User: The target is rubrerythrin from Chrysiogenaceae.

Target sequence: MSKETLISYLNKQLHSEYQAMHTYMYHAATLQNEELAAALREFCREEQNHAIMLMDLIEHMGGVPEASCEVNVDQEDDILSSLVMSIAEEDSAVQMYTMIRDLMETPAQRTIIESTIAEEKRHHAVLQDLLAKAKKQMF

Starting minibinder: VLTNKEKIIFLLEQALEIAKEYLEHKAKKEGAENVEEVLERRPGAGVTLKELEALLEEVKSKEEDLTPEEMKKYRRGARKLRQAQEAE

Predicted structure:
């Protein structure tokens, strides 16, 4: 795999982190559920750390981290739709980071990506629990 | 990595599951033996299920990935169908 192709994958994931940060902080501010809001604020901070890690990795490889991208936050989302889509996005992130890990050249790089995968899996599990609670509250 | 199509398929599958769980809840609350009895009493609830199934089938039949605008359409559609069922 070429270095340029790997940098392209890293920038794609960096864009996904920008999208996740904006989605989580918007929903934390707007969906009016404090347990959800607290979780989403924590996730937003962790996604920011992932974005920083990706920028550092791209720079280390001699690439240029892409500083901005178009983000699409659904401002009409309700709690259930937000949770369902966030679960899908976290699953997608786990798949992407798994691919990135397998492409890393050093054990130290693989260890950093493995830690990131573990955080995304924790997000997924928390979102699943929140979805189950939200469904019970609406029935 | 999930495509936009795969993400929307997941959304619609979850919307359908939620709609079915709502009917199971109503069956227990109204003393019905099964969901089919609830659907006889509430034909509009059956329309919601059929419309969600139709959206899911439509997305699955597409050969190309979804554009961001198509994703917005399906997200809005799923949300509105769930809200309509809950209003009944």
């Amino acid at each position: 795999m070429s270095k340029e192709t790997l940098i392209s994958y890293l920038n794609k994931q960096l864009h996904s982190e920008y999208q996740a940060m904006h989605t989580y902080m918007y929903h934390a501010a707007t969906l009016q559920n404090e347990e959800l809001a607290a979780a989403l604020r924590e996730f937003c901070r962790e996604e920011q750390n992932h974005a920083i890690m990706l920028m550092d990795l791209i720079e280390h490889m001699g690439g240029v981290p892409e500083a901005s991208c178009e983000v699409n936050v659904d401002q009409e989302d309700d709690i259930l739709s937000s949770l369902v889509m966030s679960i899908a996005e976290e699953d997608s992130a786990v798949q992407m980071y798994t691919m990135i890990r397998d492409l890393m050249e050093t054990p130290a790089q693989r260890t950093i990506i493995e830690s990131t995968i573990a955080e995304e899996k924790r997000h997924h599990a928390v979102l699943q629990d929140l979805l189950a609670k939200a469904k019970k509250q609406m029935f | 990595v999930l495509t936009n199509k795969e993400k929307i398929i997941f959304l619609l599958e979850q919307a359908l599951e939620i709609a079915k769980e709502y009917l199971e809840h109503k069956a227990k609350k109204e003393g019905a033996e099964n969901v089919e009895e609830v659907l006889e009493r509430r034909p509009g609830a059956g329309v919601t299920l059929k419309e969600l199934e139709a959206l899911l089938e439509e997305v699955k039949s597409k050969e190309e990935d979804l554009t961001p605008e198509e994703m917005k359409k399906y997200r809005r559609g799923a949300r509105k169908l769930r809200q309509a069922q809950e209003a009944e």

Reply: Every structure and outcome here reflects a computed prediction of the interface, not a measurement.

User: What do the binder substitutions E21G and R82F do?

Reply: Predicted affinity is about unchanged, so the starting design remains the reference, the best so far. G21 gives up a salt bridge to target K135. F82 loses one to target D78 but lies against L80 and S81, which may compensate.

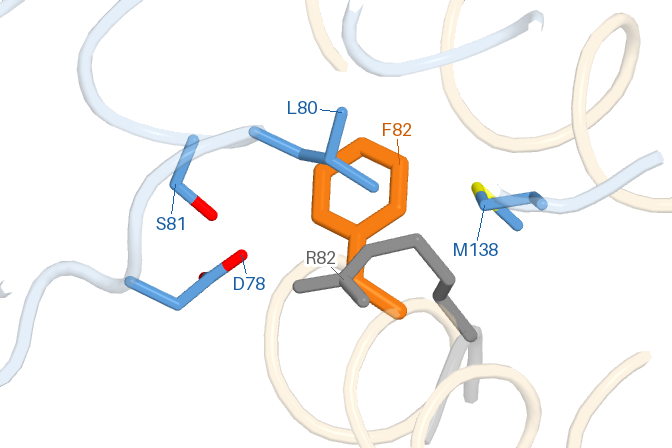
R82F near target D78, L80, S81 and M138, with the old side chain gray, the new orange and target residues blue. Each close-up shows one of several predicted models, with close polar atoms joined by dashes; the description keeps to bonds found in a majority of the models.

User: What about L11W with Q14S?

Reply: This candidate is expected to be a much weaker binder. Both helix 1 positions still touch target V84, and W11 adds a hydrogen bond to the target's S81 backbone. However, binder R75 loses its salt bridge to target D74, so the bulky tryptophan may disturb its neighbors.

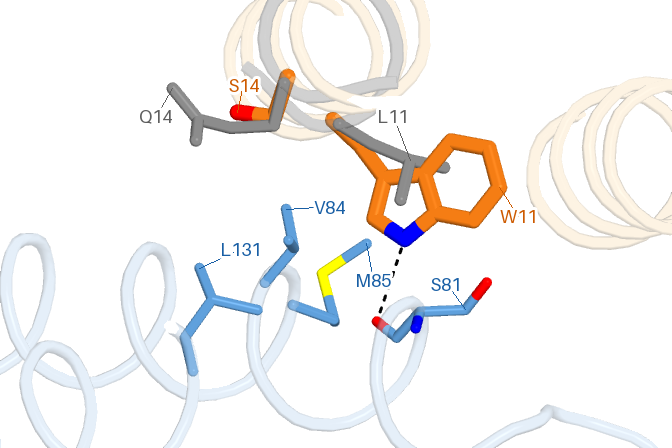
L11W and Q14S near target S81, V84, M85 and L131.

User: And V1T with R79A?

Reply: Predicted affinity is lower. T1 keeps valine's contacts with target Q95 and M96. In helix 4, A79 loses arginine's salt bridges to target D74, E76 and D77, and leaving that acidic loop is the likelier cost.

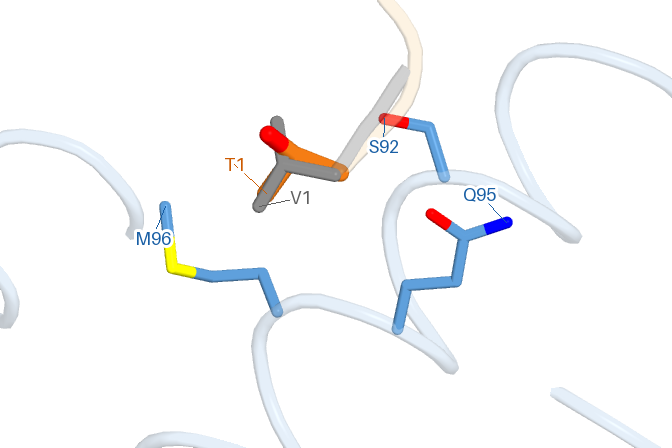
V1T beside target S92, Q95 and M96.

User: How do H25M and R75G fare?

Reply: The pair is far inferior by the score. M25 still rests on target F139, whereas G75 abandons target D74, D77 and M85. Those losses probably matter, and glycine may also loosen the helix.

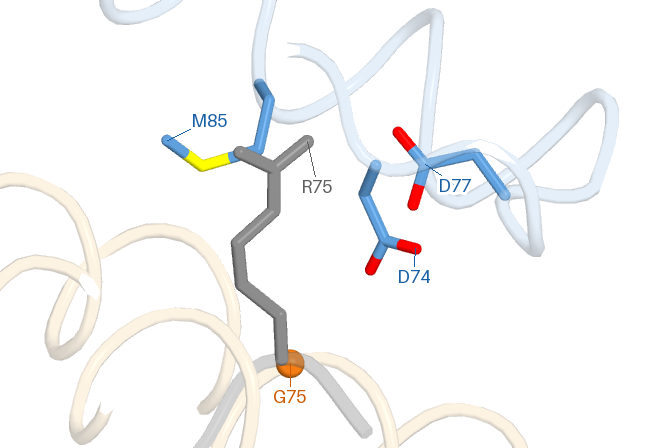
R75G with target D74, D77 and M85.

User: What happens with M71Q and E86D?

Reply: Predicted affinity stays level, and neither is kept. Binder M71 only grazed target M85, leaving little to lose. The shorter D86 falls away from target M138, suggesting that glutamate contributed little there.

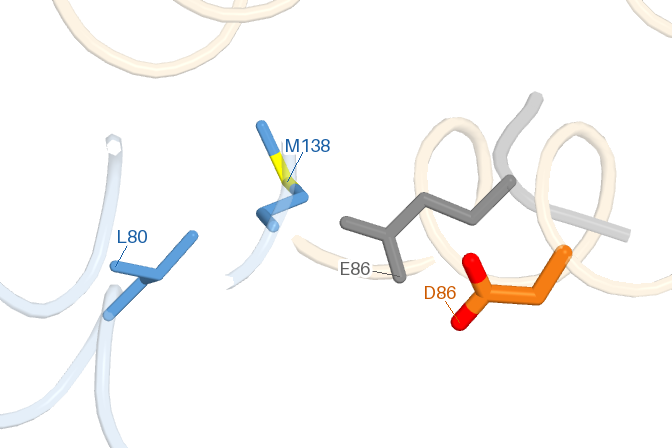
E86D near target L80 and M138.

User: What about L2M with E86F?

Reply: Predicted affinity is higher, and this becomes the reference. M2 keeps the backbone hydrogen bond to target S92 while trading contact with Q95 for A88 and D91. F86 reaches target L80 and F139 as well as M138. An aromatic ring suits that hydrophobic patch, though either substitution could supply the gain.

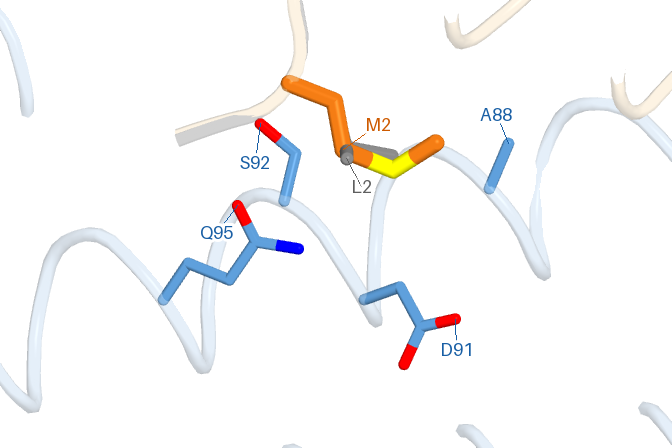
L2M among target A88, D91, S92 and Q95.

User: And M2Q with L11R?

Reply: A much weaker binder is expected. The complex cannot be modelled reliably, so the new contacts are unknown. Binder L11 sat on target V84 and M85, a nonpolar surface where a charge plausibly fits badly, but replacing M2 may also hurt.

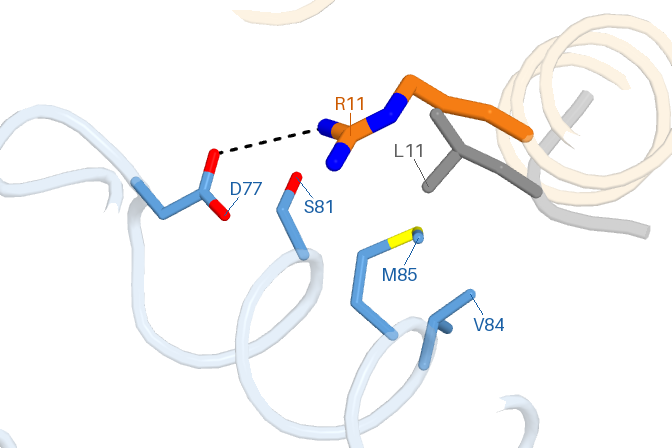
L11R with target D77, S81, V84 and M85.

User: What do R75H and R79Y do?

Reply: Predicted affinity is much lower. H75 hydrogen-bonds to target D77 and Y79 leans on target D78, but the salt bridges of both arginines disappear. Removing two positive charges probably leaves the acidic loop poorly matched.

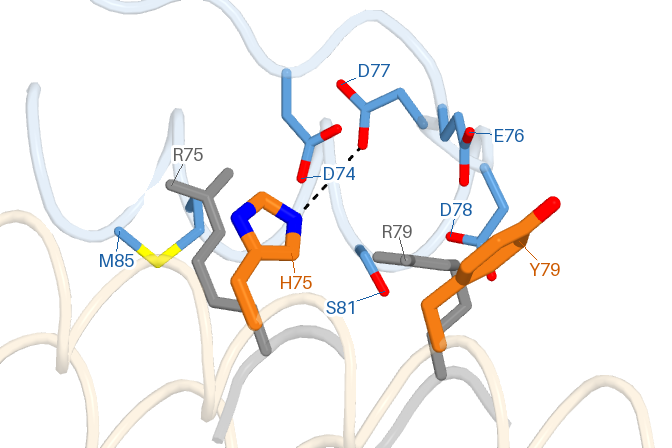
R75H and R79Y facing target D74, E76, D77 and D78.

User: How about Y22D with R75Y?

Reply: The candidate is comparable by the score, so the reference stands. D22 still touches target F139. Y75 loses arginine's salt bridges but hydrogen-bonds to target D77 and the S81 backbone while covering M85. Binder R76 and R79 now pair with target D74, which may help offset the missing charge.

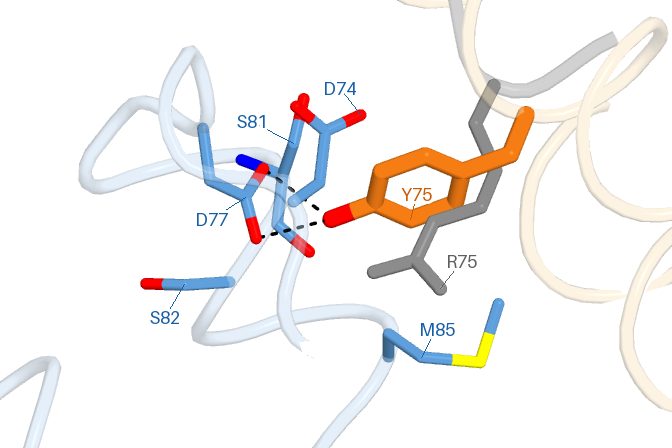
R75Y near target D74, D77, S81 and M85.

User: And V1Q with Q14Y?

Reply: By the score, this is far inferior. Q1 retains the backbone hydrogen bond to target Q95 but leaves M96. Y14 extends from target V84 to L131 and K135, while binder I18 loses target F139. The lost contacts or tyrosine's bulk could be responsible.

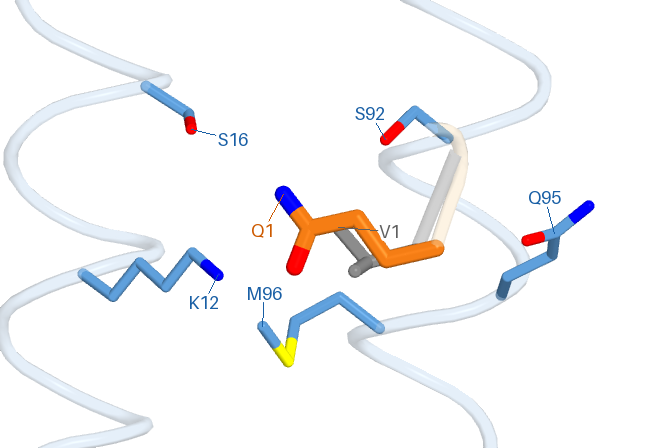
V1Q beside target S92, Q95 and M96.

User: What comes of R76K and F86Y?

Reply: They are expected to make a weaker binder. K76 loses the salt bridge to target E76, and Y86 holds target M138 but releases L80 and F139. The added hydroxyl may be unwelcome in that hydrophobic patch.

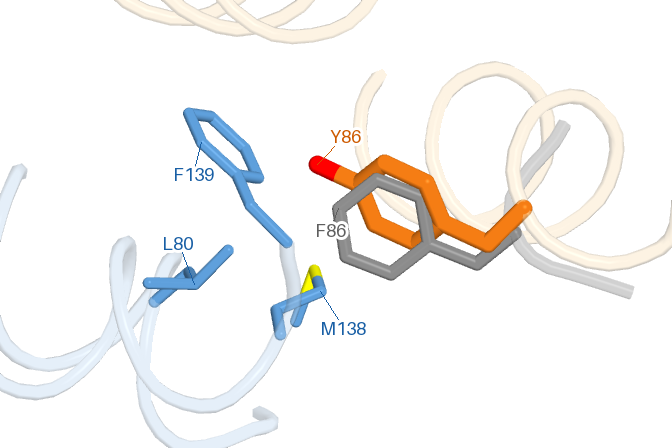
F86Y with target L80, M138 and F139.

User: What about Q14H with F86W?

Reply: Predicted affinity is lower. H14 stays on target V84, while W86, like tyrosine, keeps only target M138. Phenylalanine seems to fit better than either larger side chain, although neither comparison isolates it.

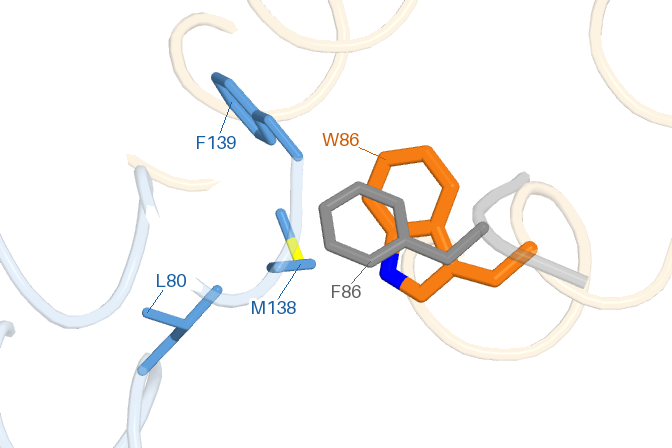
F86W with target L80, M138 and F139.

User: How do F10I and R82Y compare?

Reply: They are far inferior by the score. Binder F10 spanned target V84, I87 and A88, whereas isoleucine reaches only A88. Y82 lies against target D78, L80 and S81 without arginine's salt bridge or hydrogen bond, and binder F86 loses target F139. Reduced hydrophobic coverage is a plausible cause.

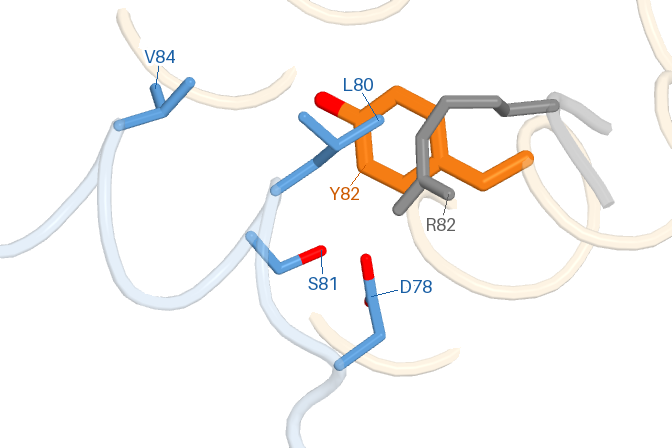
R82Y near target D78, L80, S81 and V84.

User: And F10L with R75K?

Reply: This candidate is expected to be a weaker binder. K75 preserves arginine's contacts with target D74, D77 and M85, but L10 only brushes target V84 and A88. That points toward the missing ring at binder position 10.

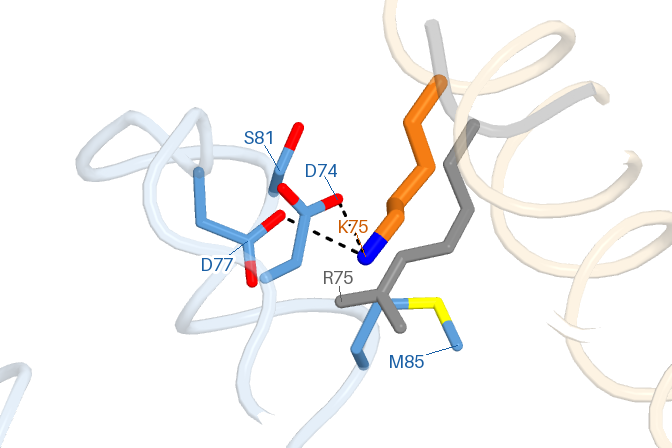
R75K facing target D74, D77, S81 and M85.

User: What do V1F and E21Y do?

Reply: Predicted affinity is much lower. F1 keeps valine's contacts, and Y21 stays on target F139 but loses the salt bridge to K135. The E21G candidate lost that bridge with no net penalty, so the contacts do not readily explain this drop.

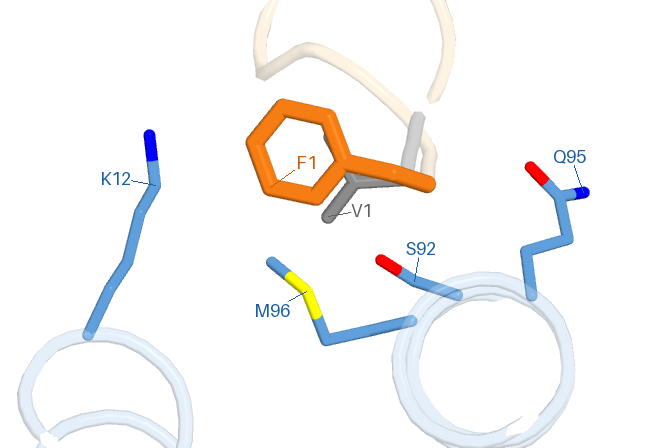
V1F beside target K12, S92, Q95 and M96.

User: What about P68I with R82H?

Reply: The pair is superior by the score and becomes the reference. I68 reaches target N72, where proline made no lasting contact. H82 rests on target D78 and L80, giving up the salt bridge to D78 and the hydrogen bond to S81. The gain could reflect the added contact, a backbone freed of proline or histidine's compact fit.

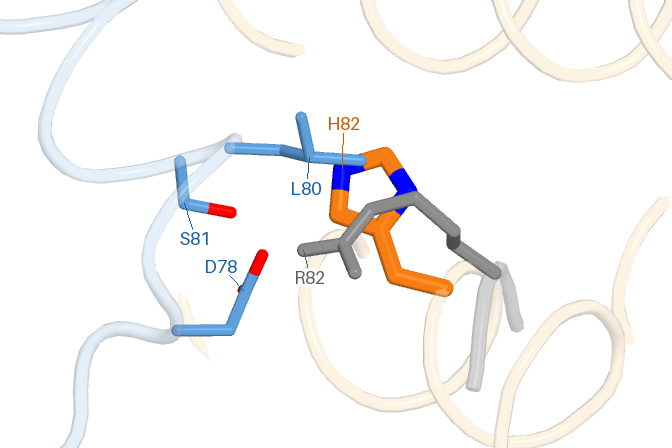
R82H near target D78, L80 and S81.

User: Which design is best overall?

Reply: The one carrying L2M, P68I, R82H and E86F. Its predicted affinity is much higher than the starting design's, and its interface is modelled with confidence.

Final sequence: VMTNKEKIIFLLEQALEIAKEYLEHKAKKEGAENVEEVLERRPGAGVTLKELEALLEEVKSKEEDLTIEEMKKYRRGARKLHQAQFAE

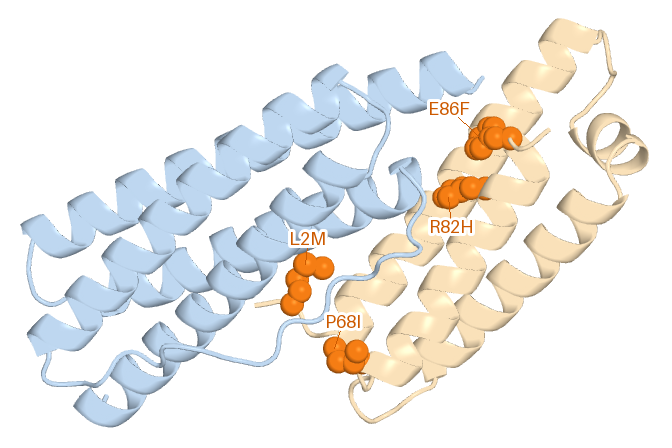
The final complex, with the target pale blue, the binder pale orange and side chains that differ from the start as orange spheres.

User: What does this target want from a binder?

Reply: The predictions favor well-fitted hydrophobic side chains next to a positively charged patch. Because substitutions came in pairs, the preferences at single positions are inferences.

On the target helix bearing V84, M85, I87 and A88, they favor phenylalanine at binder position 10 and leucine at 11, with Q14 alongside. Binder V1 and M2 extend this surface and form backbone hydrogen bonds to target Q95 and S92. The target patch of L80, M138 and F139 favors phenylalanine at binder position 86. Binder E21, Y22 and H25 also surround target F139, with E21 pairing with target K135.

The target's acidic loop favors arginines at binder positions 75 and 79, although tyrosine at 75 appears tolerable when neighboring arginines pick up target D74. Binder I68 and H82 are favored together, so not every salt bridge needs keeping.

The predictions disfavor candidates that shrink binder F10, put bulk or charge at 11, enlarge F86, cut back the side chain at 75 or 79, or remove both of those charges at once.